User: The target is the bacterial ribosomal silencing factor RsfS, and the site mixes aromatic and aliphatic side chains with acidic ones. How does a nanobody cover that greasy surface while still satisfying the polar groups?

Target sequence: MYVIMTSRTLARKLAKVIVDHKGQDIVVLDFRKHSGFTDFFVICSGTSDRHVKAITDALDEELIKLKEKPIGREGYSLGHWSVLDYGNVVVHIFHALERKYYRLDQLWYDIPRISFKDITV

Starting nanobody: QVQLQESGGGLVMTGGSLRLSCAVSGRTFSIKTVAWFRQAPGKEREFVSGMILMLGPRYSADSVKDRFTISRDKTKNTVYLQMNSLKPEDTAVYYCAAARGYLVDSIYDESKYDYWGQGTQVTVSS

Co-folded model of the target and the binder:
């Protein structure tokens, strides 16, 4: 019997994949009370374009195992800003230098963050 | 289904300003990217300016980047194009377009846009 996976559970599983692949500055934003666009953003940085692509590949691999297919993908080839859109969860993987340019902390200062650090231990 | 309605076009003197509006209605929660395109008589439709709605970056064509500014009023589901220092070569029909995807690398590619407005005429006279 399959347990129905919530968007929160999916976001936390994807955050764990990012941790396991050395993604940096990982943030999970909880939009459930603020928008009809999505439930969660999962945001991280890679240290190089290759690292951004590697994190994206690891996430795709996990989602194949979970039978989840992205609604959309963008930015993989350049490795500057890779986006995996799964509807209720959207993953943003930035090259660390590009992330500073976008200033997302200022943009989303009032959006709650959720904890995932207990899954790294 | 999403509907886009442009407004704010018209006749303006060289050096003048206009602000175009794109009201987005319908299933607006599905829209991730909005952009302005324009088509002058006898020319191909070209990208003017665009933005990814949930994120900060804005994109503009080189020919307008110092003169045109895209912005958004989140409470009204409206995207604006502020056009300053207008030139006769800015004369065109301006279209608002919207996409369901986050068009990070492809924001300038009109083939990626799912919904289009009917256009508003901008005419810049000498």
């Amino acid at each position: 019997m399959y347990v129905i996976m919530t968007s929160r559970t999916l976001a936390r599983k994807l955050a764990k994949v990012i941790v396991d692949h050395k993604g940096q500055d990982i943030v999970v934003l909880d939009f459930r009370k603020h928008s009809g666009f999505t439930d969660f953003f999962v945001i991280c940085s890679g240290t190089s374009d290759r690292h951004v692509k590697a994190i994206t590949d690891a996430l795709d691999e996990e989602l194949i195992k979970l039978k989840e297919k992205p609604i959309g993908r963008e930015g993989y080839s350049l490795g500057h800003w890779s986006v995996l859109d799964y509807g209720n969860v959207v993953v943003h993987i930035f090259h660390a230098l590009e992330r500073k340019y976008y200033r997302l902390d200022q943009l989303w200062y009032d959006i709650p963050r959720i904890s995932f650090k207990d899954i790294t231990v | 289904q999403v509907q886009l309605q442009e407004s704010g076009g018209g006749l303006v003197m060289t050096g003048g300003s206009l602000r175009l509006s794109c009201a987005v209605s319908g299933r607006t929660f599905s829209i991730k990217t909005v952009a302005w395109f324009r088509q002058a008589p006898g020319k191909e439709r070209e990208f003017v300016s665009g933005m990814i709605l949930m994120l900060g970056p804005r994109y503009s064509a080189d020919s307008v980047k110092d003169r045109f500014t895209i912005s958004r009023d989140k409470t009204k589901n409206t995207v604006y194009l502020q056009m300053n220092s207008l030139k006769p070569e800015d004369t065109a029909v301006y279209y608002c377009a919207a996409a369901r995807g986050y068009l990070v690398d492809s924001i300038y590619d009109e083939s990626k846009y799912d919904y289009w407005g009917q256009g508003t005429q901008v005419t810049v006279s000498s």

Reply: At the start, the binder's CDR1 and CDR2 lie against mostly aromatic target residues, including Phe37, Phe41 and Trp81, while CDR3 covers part of the target's strands and hydrogen-bonds to its Glu74. Numbering is sequential along each chain, with no antibody scheme. All structures and binding effects here are model predictions, and experiments could disagree. Each candidate is compared with the reference, the best design up to that point.

User: Does K32H, in CDR1, make the binder bind the target better?

Reply: No, predicted binding stays about the same. The binder's Lys32 only grazes target Asp85, and histidine rests against target Phe37 instead. One modest contact seems to replace another, and the change is not kept.

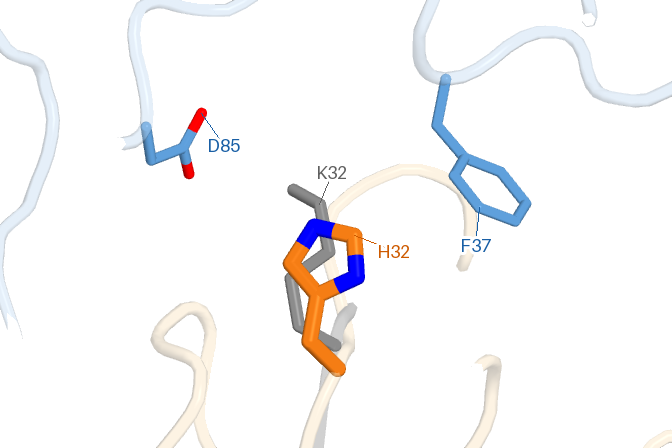
K32H beside target Phe37 and Asp85, with the old side chain gray, the new one orange and target residues blue. Dashes in these pictures mark polar contacts in a single prediction; the text follows the consensus of the predictions, so the two can differ.

User: Does T28L, also in CDR1, improve complementarity with the target?

Reply: No, modelled binding is essentially unchanged. Threonine and leucine both just brush target Phe37, so the extra hydrocarbon probably has little to bury against. Thr28 stays.

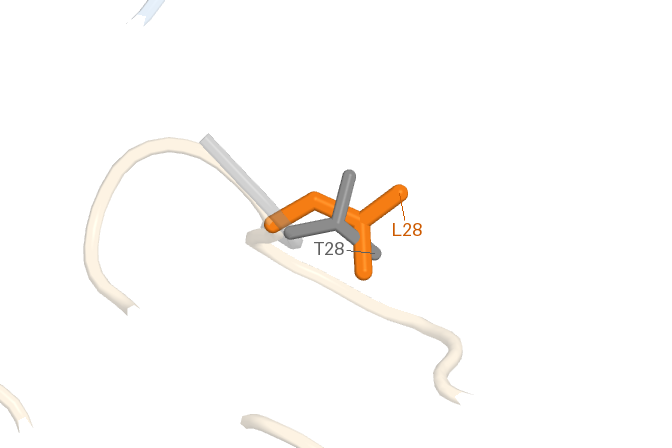
T28L, with no target residue near enough to be drawn.

User: Is V104H, in CDR3, a gain, a loss or neutral for binding?

Reply: A large predicted gain. The binder's Val104 touches target Trp81 and hydrogen-bonds through its backbone to target Glu74. Histidine keeps both contacts, adds packing on target Glu74 and Val83, and hydrogen-bonds to the backbone of Trp81. A flat ring with polar nitrogens plausibly suits a spot that offers both surface to cover and backbone to pair with. This becomes the reference.

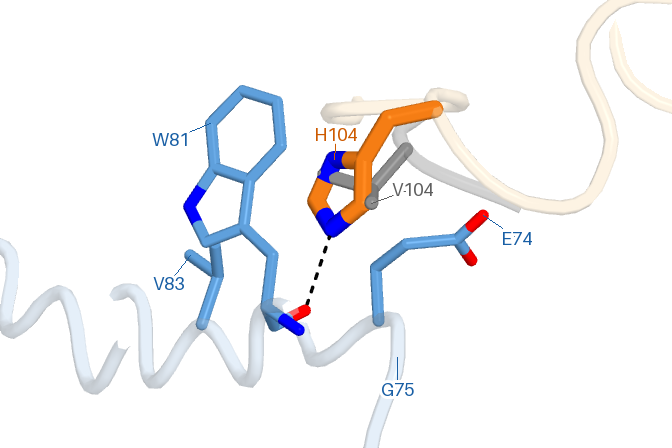
V104H with target Glu74, Gly75, Trp81 and Val83.

User: Does H104T weaken binding?

Reply: Yes, the model has it falling sharply. Threonine still touches target Trp81 and bonds to its backbone, but gives up the contacts with target Glu74 and Val83. That one hydrogen bond is apparently insufficient without the ring's reach. His104 stays.

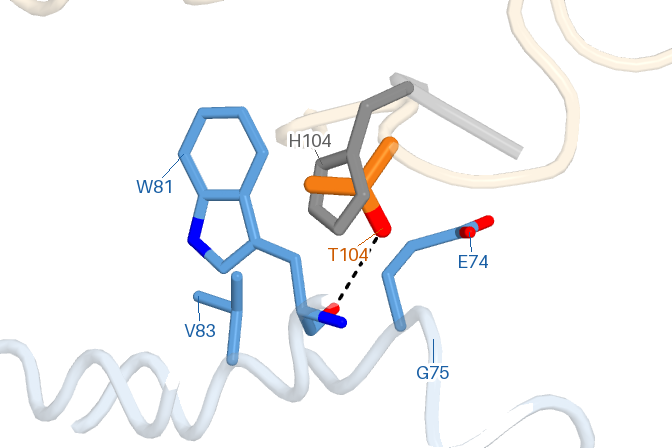
H104T with target Glu74, Gly75, Trp81 and Val83.

User: Does Y102R+H104Y, both in CDR3, give better binding?

Reply: No, predicted binding is far worse, and the reference holds. The binder's Tyr102 normally lies on target Val83, Val90 and His92, with His104 nearby on Trp81. The variant cannot be placed reliably on the target, so its contacts cannot explain the loss or show which change is responsible.

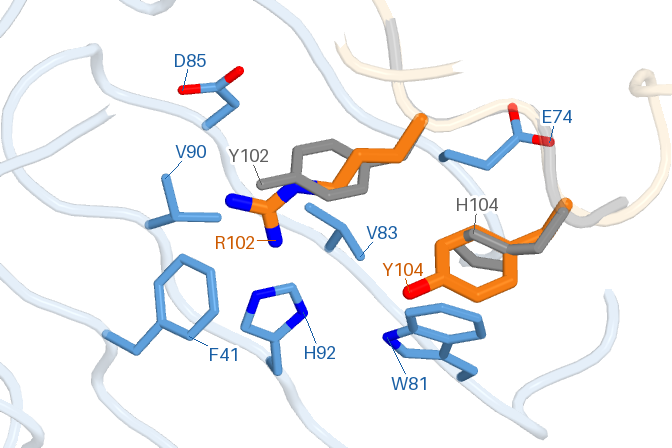
Y102R+H104Y laid onto the earlier design's pose, with target Phe41, Glu74, Trp81, Val83, Asp85, Val90 and His92.

User: Does L55F, in CDR2, improve the fit at the interface?

Reply: Yes, computed binding improves. The binder's Leu55 touches target Trp81 and Leu104. Phenylalanine keeps those and reaches target Phe41, His92, Phe94 and Trp108, so it appears to fill an aromatic pocket that leucine only partly occupies. Phe55 joins the reference.

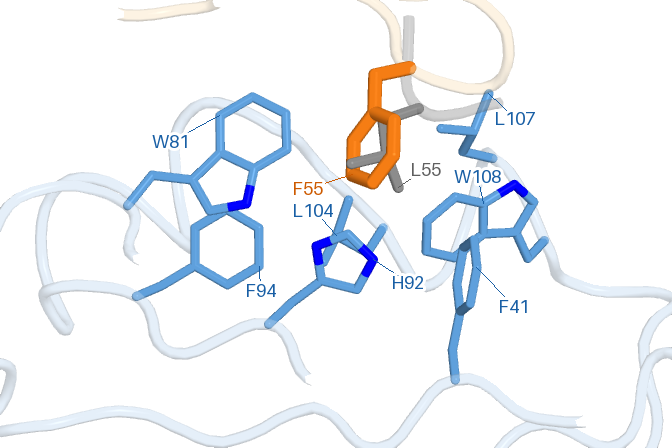
L55F among target Phe41, Trp81, His92, Phe94, Leu104, Leu107 and Trp108.

User: How would you label F29N+P57K+S106Q, one change in each CDR: gain, loss or neutral?

Reply: A large predicted loss, so none is kept. Asn29 still meets target Phe37, and Lys57 keeps proline's contact with target Tyr102 while adding Tyr101. Gln106, however, loses both of serine's hydrogen bonds to target Glu74. The backbone bonds to Glu74 also shift from binder residues 104 and 105 to 102 and 103. A displaced CDR3 may be the cost, though no change is isolated.

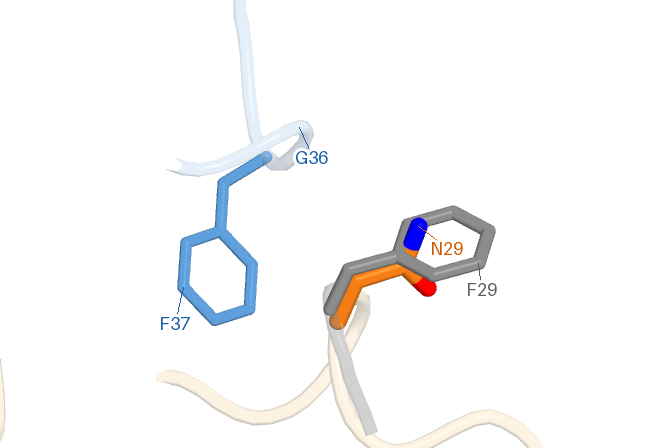
The F29N change, with target Gly36 and Phe37.

User: Does I52F+M54L+S106G, across CDR2 and CDR3, weaken binding?

Reply: Yes, heavily in the prediction, and the reference stands. Phe52 touches target Trp81 as isoleucine does. Leu54 keeps methionine's contacts with target Phe31, Phe37 and Phe41 and adds Ser35 and Thr38, but loses a backbone hydrogen bond to Trp108. Gly106 lets go of target Glu74, as do the backbones of the binder's His104 and Asp105. That lost network is a plausible cause, although any of the changes could contribute.

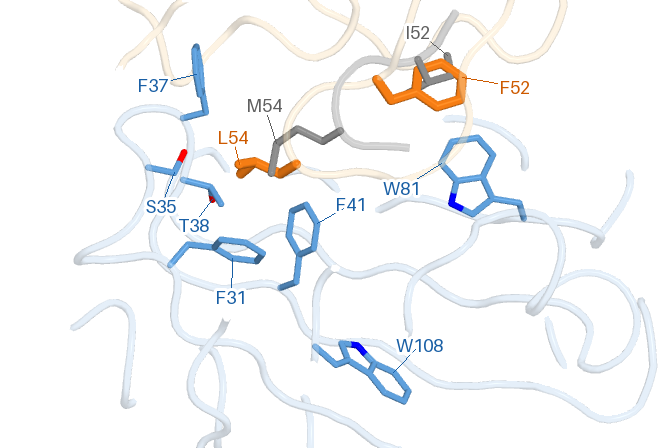
M54L and I52F with target Phe31, Ser35, Phe37, Thr38, Phe41, Trp81 and Trp108.

User: Does Y102N make the nanobody bind better?

Reply: No, it is expected to bind far worse. The binder's tyrosine covers target Val83, Val90 and His92, whereas asparagine only skims Glu74, Val83 and His92. A short polar side chain probably leaves this largely nonpolar strand surface uncovered. Tyrosine stays.

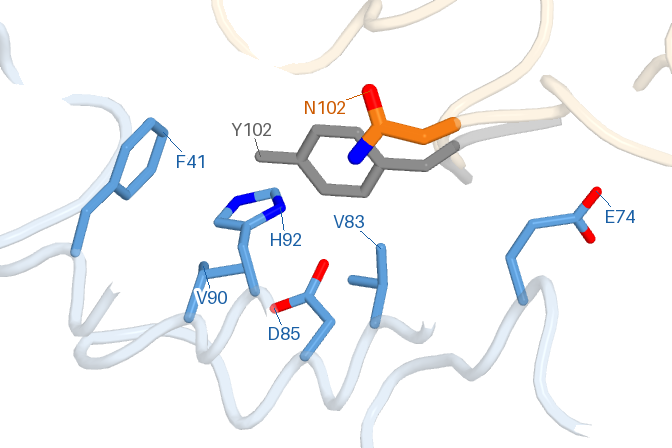
Y102N with target Phe41, Glu74, Val83, Asp85, Val90 and His92.

User: Does F55Y improve complementarity?

Reply: No, modelled binding worsens greatly. Tyrosine keeps most of the pocket contacts but loses target Phe94, and the binder's His104 loses its backbone bond to target Glu74. The hydroxyl shows no hydrogen bond, so it may be crowding the pocket or paying to shed water with nothing in return. The reference keeps Phe55.

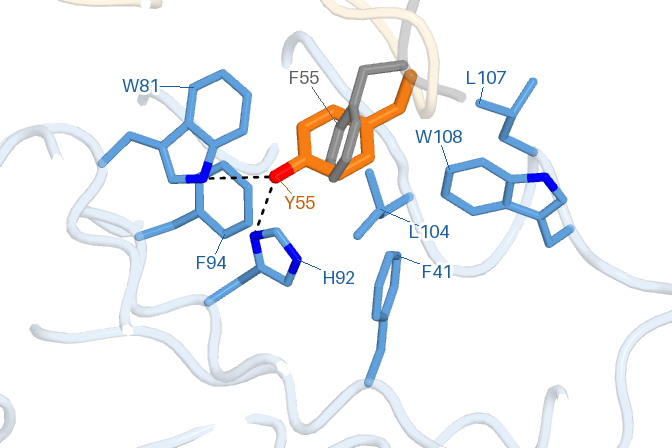
F55Y among target Phe41, Trp81, His92, Phe94, Leu104, Leu107 and Trp108.

User: Gain, loss or neutral for F29T+G56L+P57A, in CDR1 and CDR2?

Reply: A predicted gain. Thr29 keeps phenylalanine's contact with target Phe37 and adds Gly36. Leu56 packs against target Leu107, which glycine hardly reaches, and Ala57 touches target Tyr102 as proline does. The new leucine pairing is a reasonable explanation, but the credit cannot be divided. All three enter the reference.

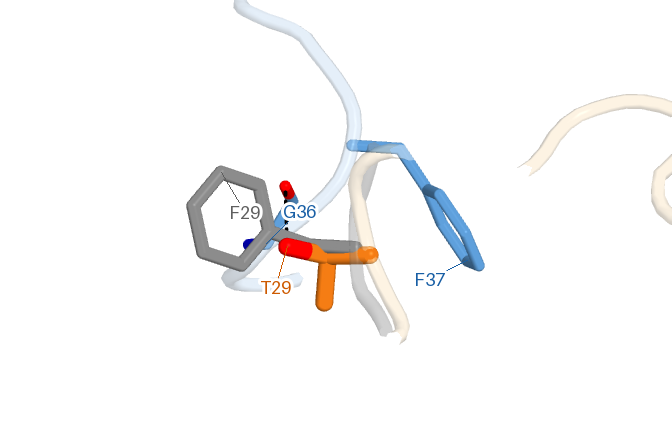
The F29T change, with target Gly36 and Phe37.

User: Does F55A+Y102W weaken binding?

Reply: No, it is predicted to strengthen it, and both changes are carried forward. Ala55 gives up all of phenylalanine's pocket contacts except target Trp81. Meanwhile the binder's Trp102 keeps tyrosine's hold on target Val83, Val90 and His92, extends to Phe41 and Trp81, and both touches and hydrogen-bonds to Asp85. The indole takes up some of the surface that Phe55 vacates, so a small residue at 55 may make room for it. Neither change is tested alone.

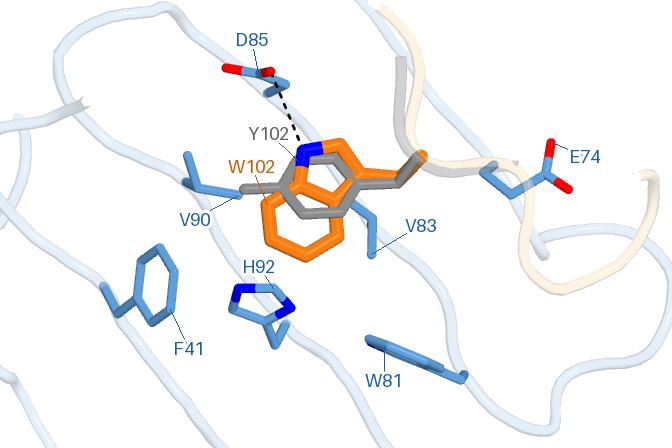
The Y102W change, with target Phe41, Glu74, Trp81, Val83, Asp85, Val90 and His92.

User: Does I52V+L103M, in CDR2 and CDR3, bind the target better?

Reply: No, computed binding stays about level. Before and after, binder residue 52 only grazes target Trp81, and residue 103 only grazes target Glu74. These conservative swaps seem too peripheral to matter, and neither is kept.

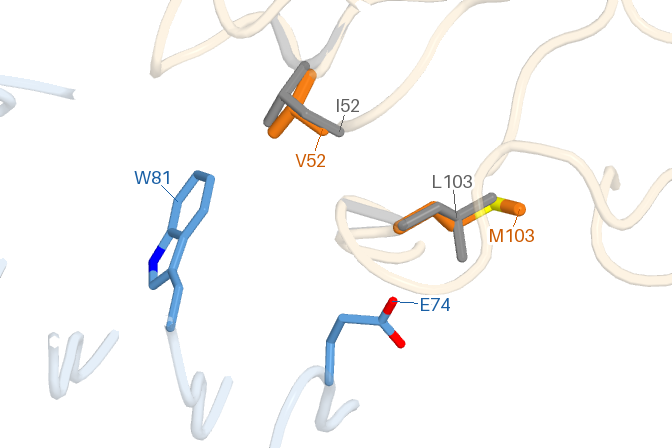
I52V+L103M with target Glu74 and Trp81.

User: Does Y59H+D105I, again in CDR2 and CDR3, improve the fit?

Reply: No, predicted binding drops steeply, so the reference stands. The binder's Tyr59 hydrogen-bonds to target Tyr102, which the shorter histidine scarcely reaches. Ile105 keeps the backbone bond to target Glu74 but trades aspartate's packing on Gly75 and Leu78 for contact with Glu74. Either loss could matter.

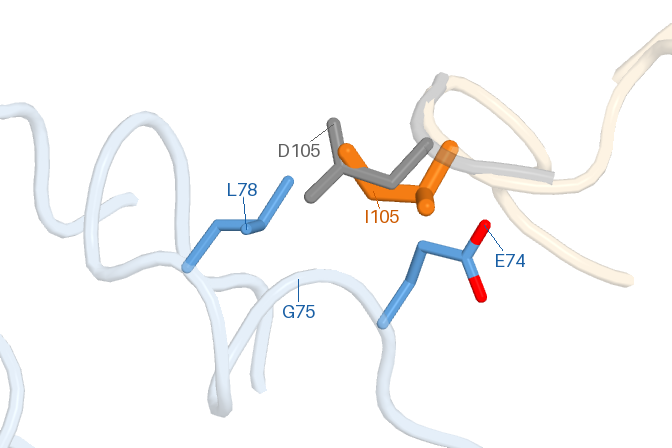
The D105I change, with target Glu74, Gly75 and Leu78.

User: What label does D105F get: gain, loss or neutral?

Reply: A large loss in the model. Phenylalanine keeps the backbone bond to target Glu74 and the packing on Gly75 and Leu78, and adds packing on Glu74, so the contacts do not explain the result. Aspartate might help shape CDR3 or suit a partly exposed position, but that is conjecture. Asp105 stays.

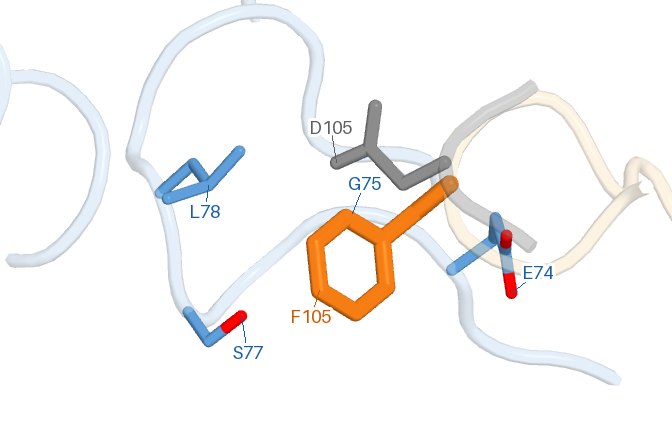
D105F with target Glu74, Gly75, Ser77 and Leu78.

User: Does A55Q+L103Y+S106N weaken binding?

Reply: Yes, by a wide predicted margin, and none is kept. Gln55 loses alanine's contact with target Trp81. Tyr103, like leucine, barely meets target Glu74, while Asn106 preserves both of serine's hydrogen bonds to it. The binder's Asp105 slips off target Gly75 and sits near the like-charged Glu74. That repulsion, or a polar glutamine beside the aromatic pocket, could be responsible.

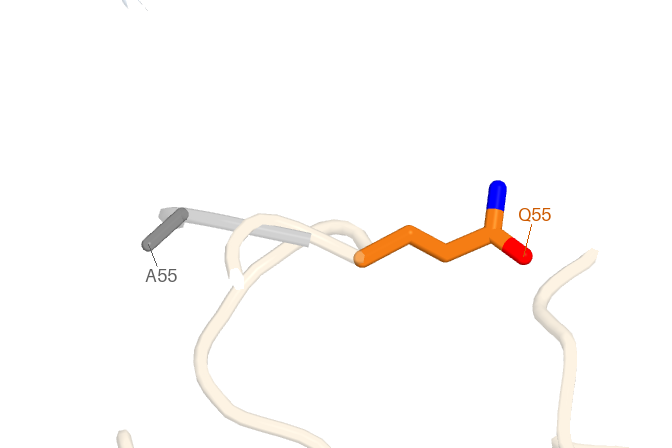
The A55Q change, with the old binder laid onto the new pose and no target residue close enough to be drawn.

User: Does W102F+H104T make the binder bind better?

Reply: No, it is predicted to bind worse. The binder's Phe102 keeps target Phe41, Val83, Val90 and His92 but loses Trp81 and Asp85, including the hydrogen bond. Thr104 again holds target Trp81 while giving up Glu74 and Val83. Both smaller side chains cover less, so both may contribute, and the reference is retained.

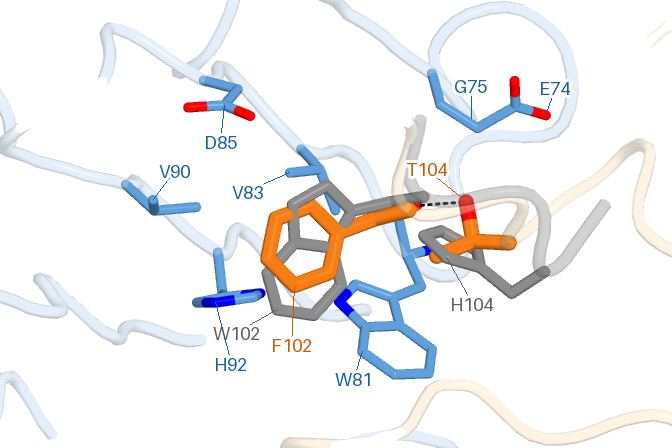
W102F+H104T with target Glu74, Gly75, Trp81, Val83, Asp85, Val90 and His92.

User: Which design comes out best, and what does this target want from a binder?

Reply: The best carries F29T+L55A+G56L+P57A+Y102W+V104H. It is predicted to bind far better than the start, with a confidently modelled interface.

Final nanobody: QVQLQESGGGLVMTGGSLRLSCAVSGRTTSIKTVAWFRQAPGKEREFVSGMILMALARYSADSVKDRFTISRDKTKNTVYLQMNSLKPEDTAVYYCAAARGWLHDSIYDESKYDYWGQGTQVTVSS

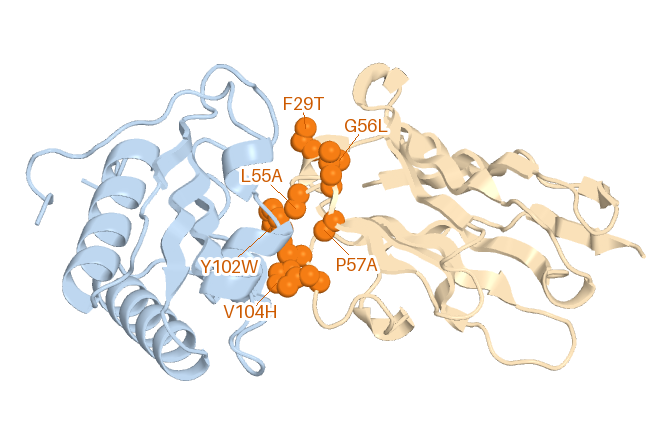
The final complex, with the target pale blue, the binder pale orange and side chains that differ from the start as orange spheres.

The predictions favor a CDR3 that combines rings with hydrogen bonding. At binder position 102 that means a large aromatic over target Val83, Val90 and His92, with tryptophan also bonding to Asp85. At 104 it means histidine, spanning target Glu74, Trp81 and Val83. The binder's Asp105 and Ser106 hold target Glu74, and every candidate that replaces either fares much worse, though Ser106 is never changed alone.

In CDR2, the favored design sets Met54 against the target's phenylalanines and Trp108, Leu56 against its Leu107, and Tyr59 within hydrogen-bonding reach of its Tyr102. Binder position 55 does best with a nonpolar side chain: phenylalanine alongside the binder's Tyr102, or alanine alongside Trp102. CDR1 adds Thr29 against target Gly36 and Phe37, and a salt bridge from Lys32 to target Asp85, although the swaps tried at 28 and 32 make little difference.

The predictions disfavor a small polar residue at binder position 102, valine or threonine at 104, a tyrosine hydroxyl in the pocket at 55, and a bulky hydrophobe at 105.